# Reading an antibody interface on nucleoid-associated protein E6G12_08755

The target is nucleoid-associated protein E6G12_08755 from an Actinomycetes bacterium, or possibly one domain of it: MSSFDMERLMQQAAQMQDQVQRMQDEAAQETAQSSVGGGLVKVTANGAGDVVAIEISPDAIDPDDPEALADLVLAGVNEALRSARVAVEAKAQQMLGDMGLGGLGLPGLGE

The starting binder is an antibody Fv: VH: EVQLVESGGGLVQPGGSLRLSCAASEFTLSGKILSWVRQAPGKGLEWVSVIGGDDSTEYADSVKGRFTISRDSSKNTLYLQMNSLRAEDTAVYYCARLDPREMALYWGQGTLVTVSS VL: DIQMTQPPSPLFASVGDRVTITCRASQSVIYFLAWYQQKPGKAPKLLIYKASNLESGVPSRFSGSGSETEFTLTISSLQPDDFATYYCQQNALVPLTFGQGTKVEIK

In silico complex, binder last:
């Protein structure tokens, strides 16, 4: 095998590694937003599992019942995280298909 | 007591447009969470759209891109602009207020929309 | 989307019967569930909000229970005025989904 053939194979491997890293970075940037009660609480989460924003309408706030607000926020957070995870999985599968790696599945992205 | 009254329903051909109105009496629509819900003849209730107190909007997938919910606070009126109508859009359309403390709907009387050739 | 499932219609009952209607959510809605009554040609009417709270002006024979994914509307002693269709609805998450309805008919 010539040194040219070996170097070409090494360049292809490096290019694939770079593409996989960009895919992982891009997938982690996927966000999803949930809306509770038609906008009383809105939550945004990303593919890394972070809650990045919580918006609370004054109408969601009852000083005599703080547990009601906590429950609205809980519903919003859980849904935003679930939706972000779904969006990450869909993006990762699309990107693997574009690279010809469809069906590999990435650990941790679908959990 | 009924505080919401819908109007603007009628017969329209497929592909046509229609605007529904919902007038509020005895309360102001500004800042309220308002929804449209429809019921096809002999069928169950189907949520269509909601507008939040901040005027943010959400739509059912079946109407997204064709229907637009809006509010005119100066006229104390909620609207549903319906474009590209299909036979499947035939229903009684209800305007409703979502009470944020009860997390429940208070309904208007309904207006019939028929989409037929 | 959260699917809400009710028993098939019709549900046959006699005046005086204890009537129980169940509603199942495909994922937790905590207690953000409402029950509505609808009679032919009329708009739905709120009966129960937040799973178990009786709306003002609704007869005390109506009650609601449950949380998370399983909910029940109970009519302790069915009256002639109670023959109607009953819908559950989750109001936690958009889209705000309804059960398909359960019609209570005279036996």
């Amino acid at each position: 095998m010539s040194s040219f053939d070996m170097e070409r194979l090494m360049q292809q491997a490096a290019q694939m590694q770079d593409q996989v890293q960009r895919m992982q970075d891009e997938a982690a940037q996927e966000t999803a937003q949930s809306s509770v009660g038609g906008g009383l609480v809105k939550v945004t989460a990303n593919g890394a599992g972070d809650v990045v924003a919580i918006e609370i309408s004054p109408d969601a706030i009852d000083p005599d019942d703080p547990e009601a607000l906590a429950d609205l926020v809980l519903a919003g957070v859980n849904e935003a995280l679930r939706s972000a995870r779904v969006a990450v999985e869909a993006k990762a599968q699309q990107m693997l298909g574009d690279m010809g790696l469809g069906g590999l599945g990435l650990p941790g992205l679908g959990e | 007591e009924v505080q919401l009254v819908e109007s603007g329903g009628g017969l329209v051909q497929p592909g046509g447009s229609l605007r529904l109105s919902c007038a509020a009496s005895e309360f102001t629509l500004s800042g309220k969470i308002l929804s449209w819900v429809r019921q096809a003849p002999g069928k169950g209730l189907e949520w269509v759209s909601v507008i939040g107190g901040d005027d943010s909007t959400e739509y059912a997938d079946s109407v997204k891109g064709r229907f637009t919910i809006s509010r005119d606070s100066s006229k104390n009126t909620l609207y549903l602009q319906m474009n590209s109508l299909r036979a499947e859009d035939t229903a009684v359309y209800y305007c409703a207020r979502l009470d944020p403390r009860e997390m429940a709907l208070y309904w208007g009387q309904g207006t019939l929309v028929t989409v037929s050739s | 989307d959260i699917q809400m499932t009710q028993p098939p219609s019709p549900l046959f009952a006699s005046v005086g019967d204890r009537v129980t209607i169940t509603c199942r959510a495909s994922q937790s809605v905590i207690y953000f569930l409402a029950w509505y009554q609808q009679k032919p040609g009329k708009a739905p009417k709120l009966l129960i909000y937040k799973a178990s709270n009786l709306e003002s002006g609704v007869p005390s024979r109506f009650s609601g229970s449950g949380s998370e994914t399983e909910f029940t509307l109970t009519i302790s002693s069915l009256q002639p005025d109670d023959f109607a269709t009953y819908y559950c609805q989750q109001n936690a998450l958009v889209p705000l989904t309804f059960g398909q309805g359960t019609k209570v008919e005279i036996k």

The site includes a glycine-rich loop (Gly37 to Gly39), its flanking strands (Ser35, Val36, Leu40, Lys42), an acidic stretch from Asp59 to Asp65, and a helix bearing Asp71, Leu72, Ala75 and Glu79. Binder residues are marked HC (heavy chain) or LC (light chain) and numbered sequentially along each chain; unmarked residues are the target's. All structures and binding outcomes here are predictions, with no measurements behind them. Each candidate is built from and compared with the current lead, the best design so far.

## CDR-H3 and the acidic stretch

HC Arg101 rests against Asp62, so what does HC Arg101→Tyr do? The predicted effect is negative. The candidate cannot be docked with confidence, leaving its contacts unknown. A bulky, rigid ring may suit this acidic loop poorly.

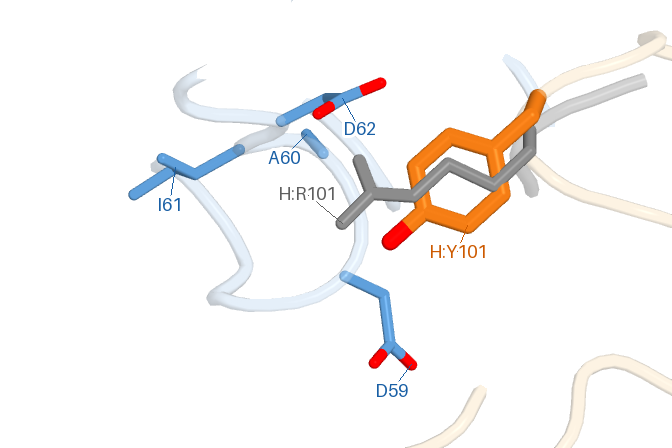
HC Arg101→Tyr beside Asp59, Ala60, Ile61 and Asp62, with the old side chain gray, the new one orange and target residues blue. Dashes in these pictures mark polar contacts in a single prediction; the text counts only contacts that most of the models share.

What if the same arginine shrinks instead, through HC Arg101→Thr? The predicted effect is neutral, and the starting design remains the current lead. Threonine keeps no lasting hold on the target, which suggests that the Asp62 contact contributes little in this design.

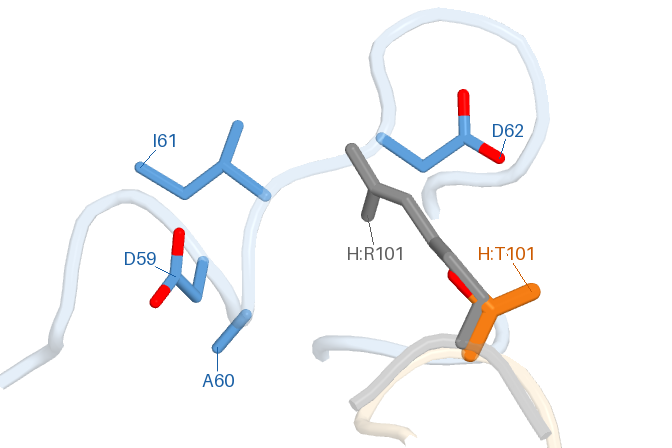
HC Arg101→Thr near Asp59, Ala60, Ile61 and Asp62.

## CDR-H2 and Lys42

HC Ser56 hydrogen-bonds to Lys42; how does HC Ser56→Glu compare? Predicted binding is about the same, so the mutation is set aside. Glutamate forms a salt bridge with Lys42, but the cost of stripping water from the charges may cancel the benefit.

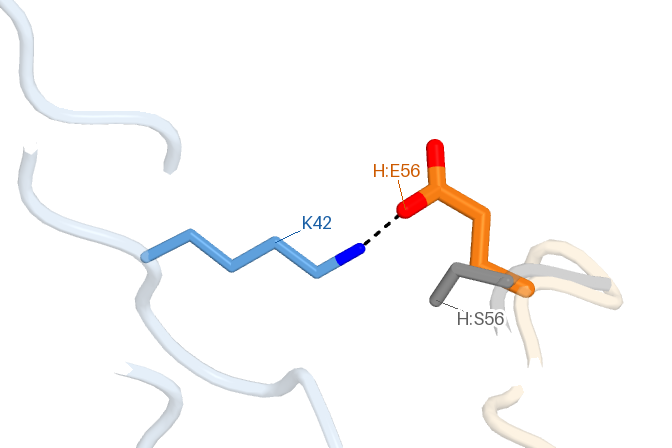
HC Ser56→Glu beside Lys42.

What follows when HC Asp54→Glu lengthens a side chain already salt-bridged to Lys42? The predicted effect is neutral, and the current lead stands. Glutamate gives up the bridge and only grazes Ser57, so this charge pair appears dispensable.

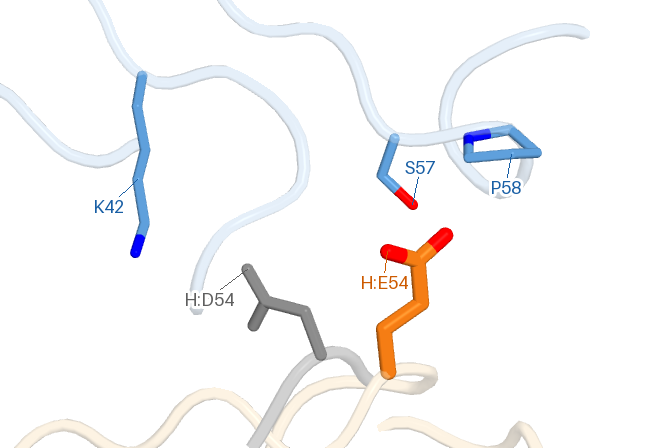
HC Asp54→Glu with Lys42, Ser57 and Pro58.

## Around the glycine-rich loop and the helix

LC Leu93, in CDR-L3, lies against Glu79; what happens with LC Leu93→Gln? The predicted effect is strongly negative, and no reliable binding arrangement emerges. Although Glu79 is charged, its carbon stem offers a nonpolar surface, which leucine may cover better than a polar amide can.

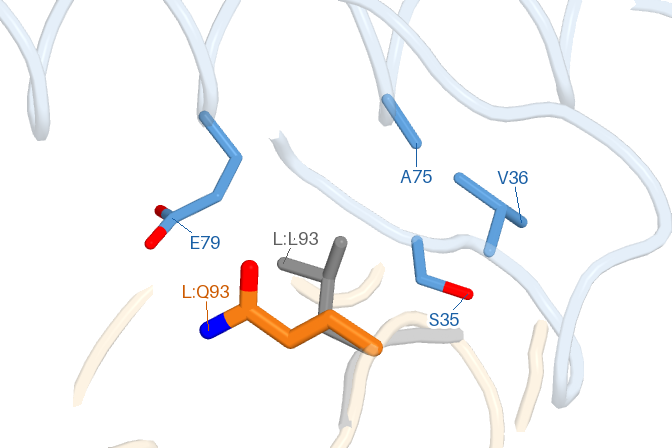
LC Leu93→Gln, laid onto the earlier design's pose, with Ser35, Val36, Ala75 and Glu79.

How does HC Ile33→Phe + HC Glu58→Asn + HC Pro100→Lys fare, given that HC Ile33 and HC Pro100 both contact Leu40 while HC Glu58 brushes Ser35? This candidate's predicted effect is large and negative, and its placement on the target is uncertain. Changing two partners of Leu40 together may spoil the fit, though no single mutation can be blamed.

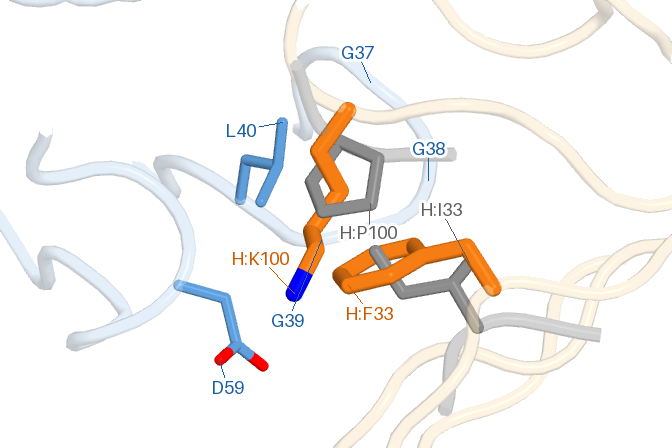
HC Ile33→Phe and HC Pro100→Lys with Gly37 to Leu40 and Asp59.

Does HC Glu58→Asp matter, at a CDR-H2 position that hardly reaches Ser35? The predicted effect is positive, and this candidate becomes the current lead. Aspartate touches Ser35 just as faintly, so the contacts do not explain the gain.

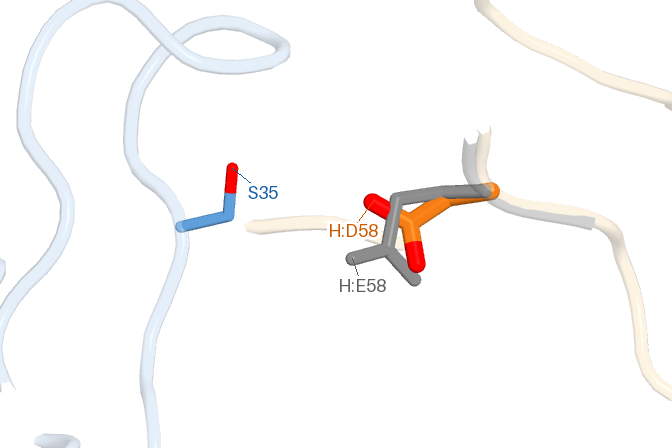
HC Glu58→Asp beside Ser35.

LC Ala92 makes a backbone-to-backbone hydrogen bond with Gly37; what does LC Ala92→Leu bring? It has a positive predicted effect and joins HC Asp58 in the current lead. Leucine keeps the bond and also nestles against Val36 and Ala75, probably filling nonpolar space that alanine leaves open. The heavy chain adjusts too: HC Ile33 gains Gly38, HC Met103 trades Leu72 for Gly37, and HC Val50 and HC Leu98 loosen their hold on the loop.

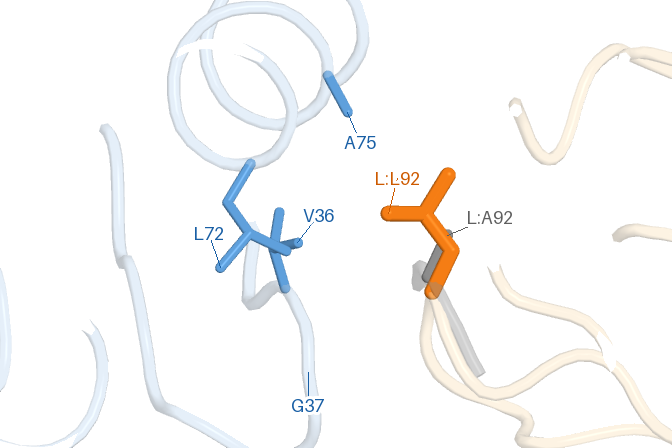
LC Ala92→Leu among Val36, Gly37, Leu72 and Ala75.

What about LC Val94→Thr, where valine only skims Ser35 in the current lead? The predicted effect is neutral, and valine stays. Threonine has a similar shape and an equally light contact, its hydroxyl apparently finding no useful partner.

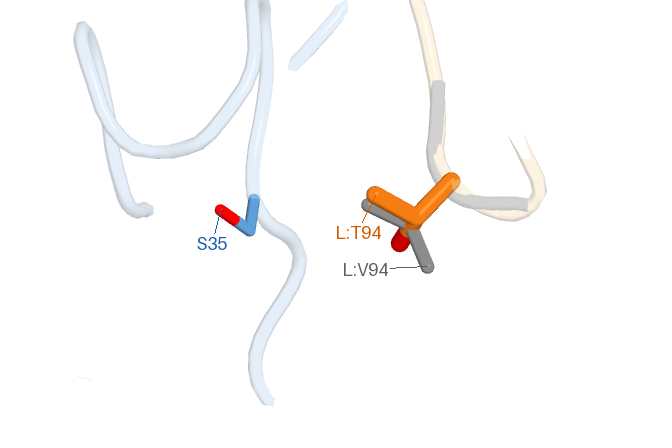
LC Val94→Thr beside Ser35.

## Both flanks of the site

In the current lead, HC Asp58 grazes Ser35 and LC Leu93 lies on Glu79, while HC Arg101 contacts Asp62 and hydrogen-bonds to the backbone of Asp59 and Ile61. What comes of HC Asp58→Tyr + HC Arg101→Ala + LC Leu93→Gly? Together they have a strongly negative predicted effect. Tyrosine packs against Ser35 and hydrogen-bonds to it, but alanine makes no stable contact, and glycine leaves Glu79 and merely brushes Ser35. Losing the leucine may matter, as the glutamine candidate suggests, but the three contributions cannot be separated.

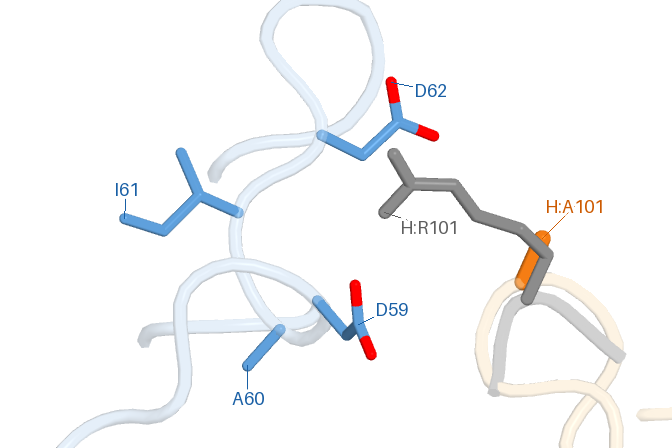
HC Arg101→Ala near Asp59, Ala60, Ile61 and Asp62.

HC Pro100 now sits against Leu40 and Asp59; how does HC Pro100→Lys do alone? Its predicted effect is negative, so proline stays. Lysine keeps both contacts and adds a salt bridge to Asp59, yet neighboring HC Arg101 no longer packs against Asp62. Proline's rigidity may hold CDR-H3 in a shape that is worth more than the added charge pair.

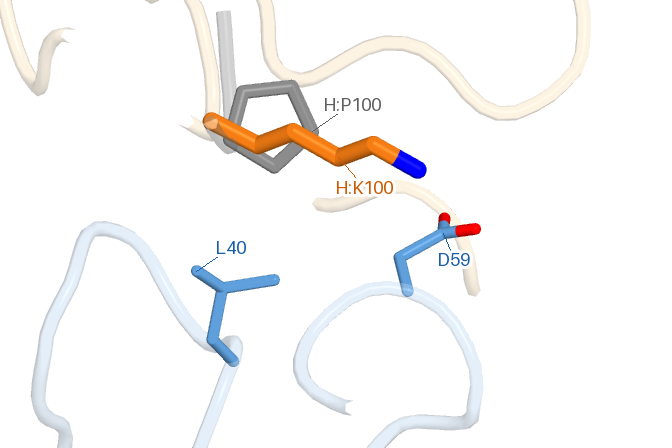
HC Pro100→Lys with Leu40 and Asp59.

## The cluster around Gly38 and Leu40

HC Ile33 covers Gly38 and Leu40, HC Met103 lies on Gly37, and LC Asn91 just reaches Gly37. What results from HC Ile33→Met + HC Met103→Leu + LC Asn91→Thr? The predicted effect is positive, and all three pass into the current lead. HC Met33 keeps both contacts, HC Leu103 adds Leu40 to Gly37, and LC Thr91 lightly touches Gly37 and Gly38.

HC Val50 also regains Gly38, and HC Asp58 hydrogen-bonds to Ser35. Lys42 releases HC Asp54 and HC Ser56 and bonds to the backbone of HC Thr57. Snugger packing around the loop is a plausible cause, although the credit belongs to the set.

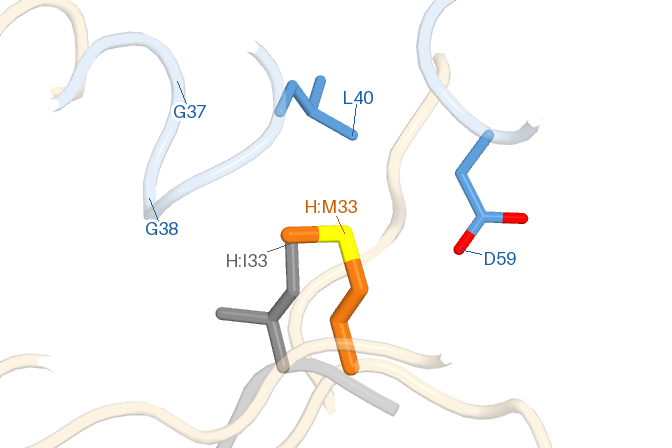
HC Ile33→Met with Gly37, Gly38, Leu40 and Asp59.

With methionine spanning Gly38 and Leu40 from CDR-H1, what does HC Met33→Val do? Here the predicted effect is negative, and methionine is retained. Valine touches Gly38 but misses Leu40, which both isoleucine and methionine reach, so it is probably too short. HC Leu103 picks up Leu72, while CDR-H2 returns to its earlier Lys42 bonds and loses its new contacts with Gly38 and Ser35.

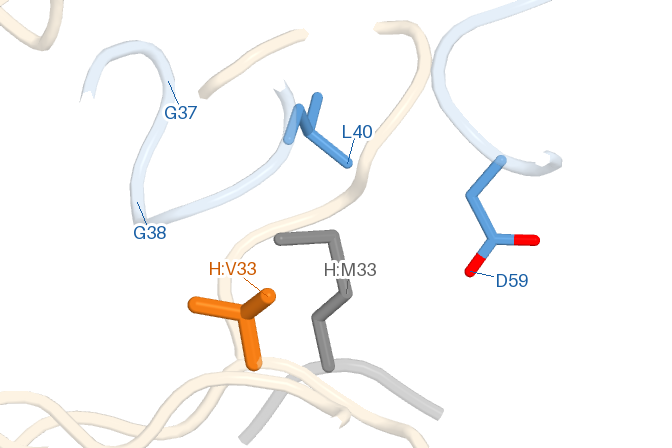
HC Met33→Val with Gly37, Gly38, Leu40 and Asp59.

## The charged rim

HC Ser56 now scarcely meets Lys42, HC Pro100 contacts Leu40 and Asp59, and HC Arg101 has a salt bridge to Asp62 alongside its bonds to the target backbone. How does HC Ser56→Asp + HC Pro100→Phe + HC Arg101→Thr compare? A large negative effect is predicted, and the current lead holds. Aspartate bridges to Lys42, but phenylalanine loses Leu40 and threonine only grazes Asp62. HC Met33 and HC Val50 also come away from Gly38. A reshaped CDR-H3 may unsettle the central packing, and the arginine may matter more than it once did, but neither idea is tested separately.

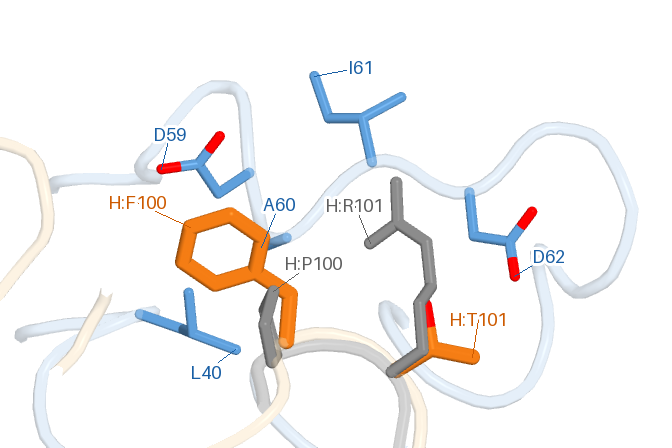
HC Arg101→Thr and HC Pro100→Phe with Leu40 and Asp59 to Asp62.

HC Leu98 lightly touches Gly37 and Gly38, while LC Ile30 and LC Tyr31 lie against Asp71, the tyrosine also hydrogen-bonding to it. What is the effect of HC Leu98→Ile + LC Ile30→Val + LC Tyr31→Arg? It is predicted to be negative, and none of the three is kept. Valine preserves the Asp71 contact, arginine forms salt bridges with Asp65 and Asp71, and LC Lys50 also pairs with Asp65. However, isoleucine has no persistent contact, HC Val50 loses Gly38, and the hydrogen bonds from HC Thr57 to Lys42 and HC Arg101 to Asp59 disappear. The charge pairs may come at the expense of fit elsewhere, though the responsible mutation is unknown.

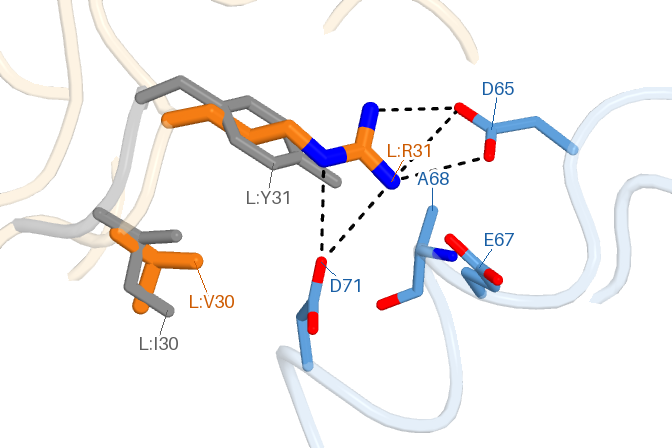
LC Tyr31→Arg and LC Ile30→Val with Asp65, Glu67, Ala68 and Asp71.

## What this target asks of a binder

The best design carries HC Ile33→Met + HC Glu58→Asp + HC Met103→Leu + LC Asn91→Thr + LC Ala92→Leu. Its predicted advantage over the start is large, and its interface is modelled with moderate confidence.

Its sequence is: VH: EVQLVESGGGLVQPGGSLRLSCAASEFTLSGKMLSWVRQAPGKGLEWVSVIGGDDSTDYADSVKGRFTISRDSSKNTLYLQMNSLRAEDTAVYYCARLDPRELALYWGQGTLVTVSS VL: DIQMTQPPSPLFASVGDRVTITCRASQSVIYFLAWYQQKPGKAPKLLIYKASNLESGVPSRFSGSGSETEFTLTISSLQPDDFATYYCQQTLLVPLTFGQGTKVEIK

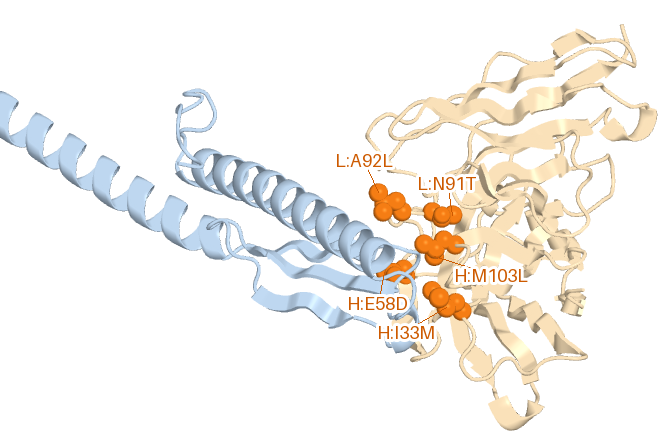
The whole final complex, with the target pale blue, the binder pale orange and side chains that differ from the start as orange spheres.

The predictions favor close nonpolar packing around the glycine-rich loop. HC position 33 needs enough length to reach Leu40, where HC Pro100 and HC Leu103 join it, while HC Val50 and LC Leu96 cover Gly38. Leucine suits LC position 92, against Val36 and Ala75, and LC position 93, along Glu79. Backbone hydrogen bonds from LC Leu92 to Gly37 and LC Val94 to Ser35 accompany this packing.

At the rim, the favored design has the short acid HC Asp58 bonding to Ser35 and Lys42, and HC Arg101 engaging the acidic stretch, although threonine there is neutral in the starting design. LC Ile30, LC Tyr31 and LC Phe32 lie along the helix at Asp71 and Leu72.

The predictions argue against valine at HC position 33, tyrosine at HC position 101, and replacing HC Pro100 or LC Leu93. They also discourage adding charges simply because an opposite charge is nearby: every substitution that brings its own new salt bridge belongs to a candidate with a neutral or negative predicted effect.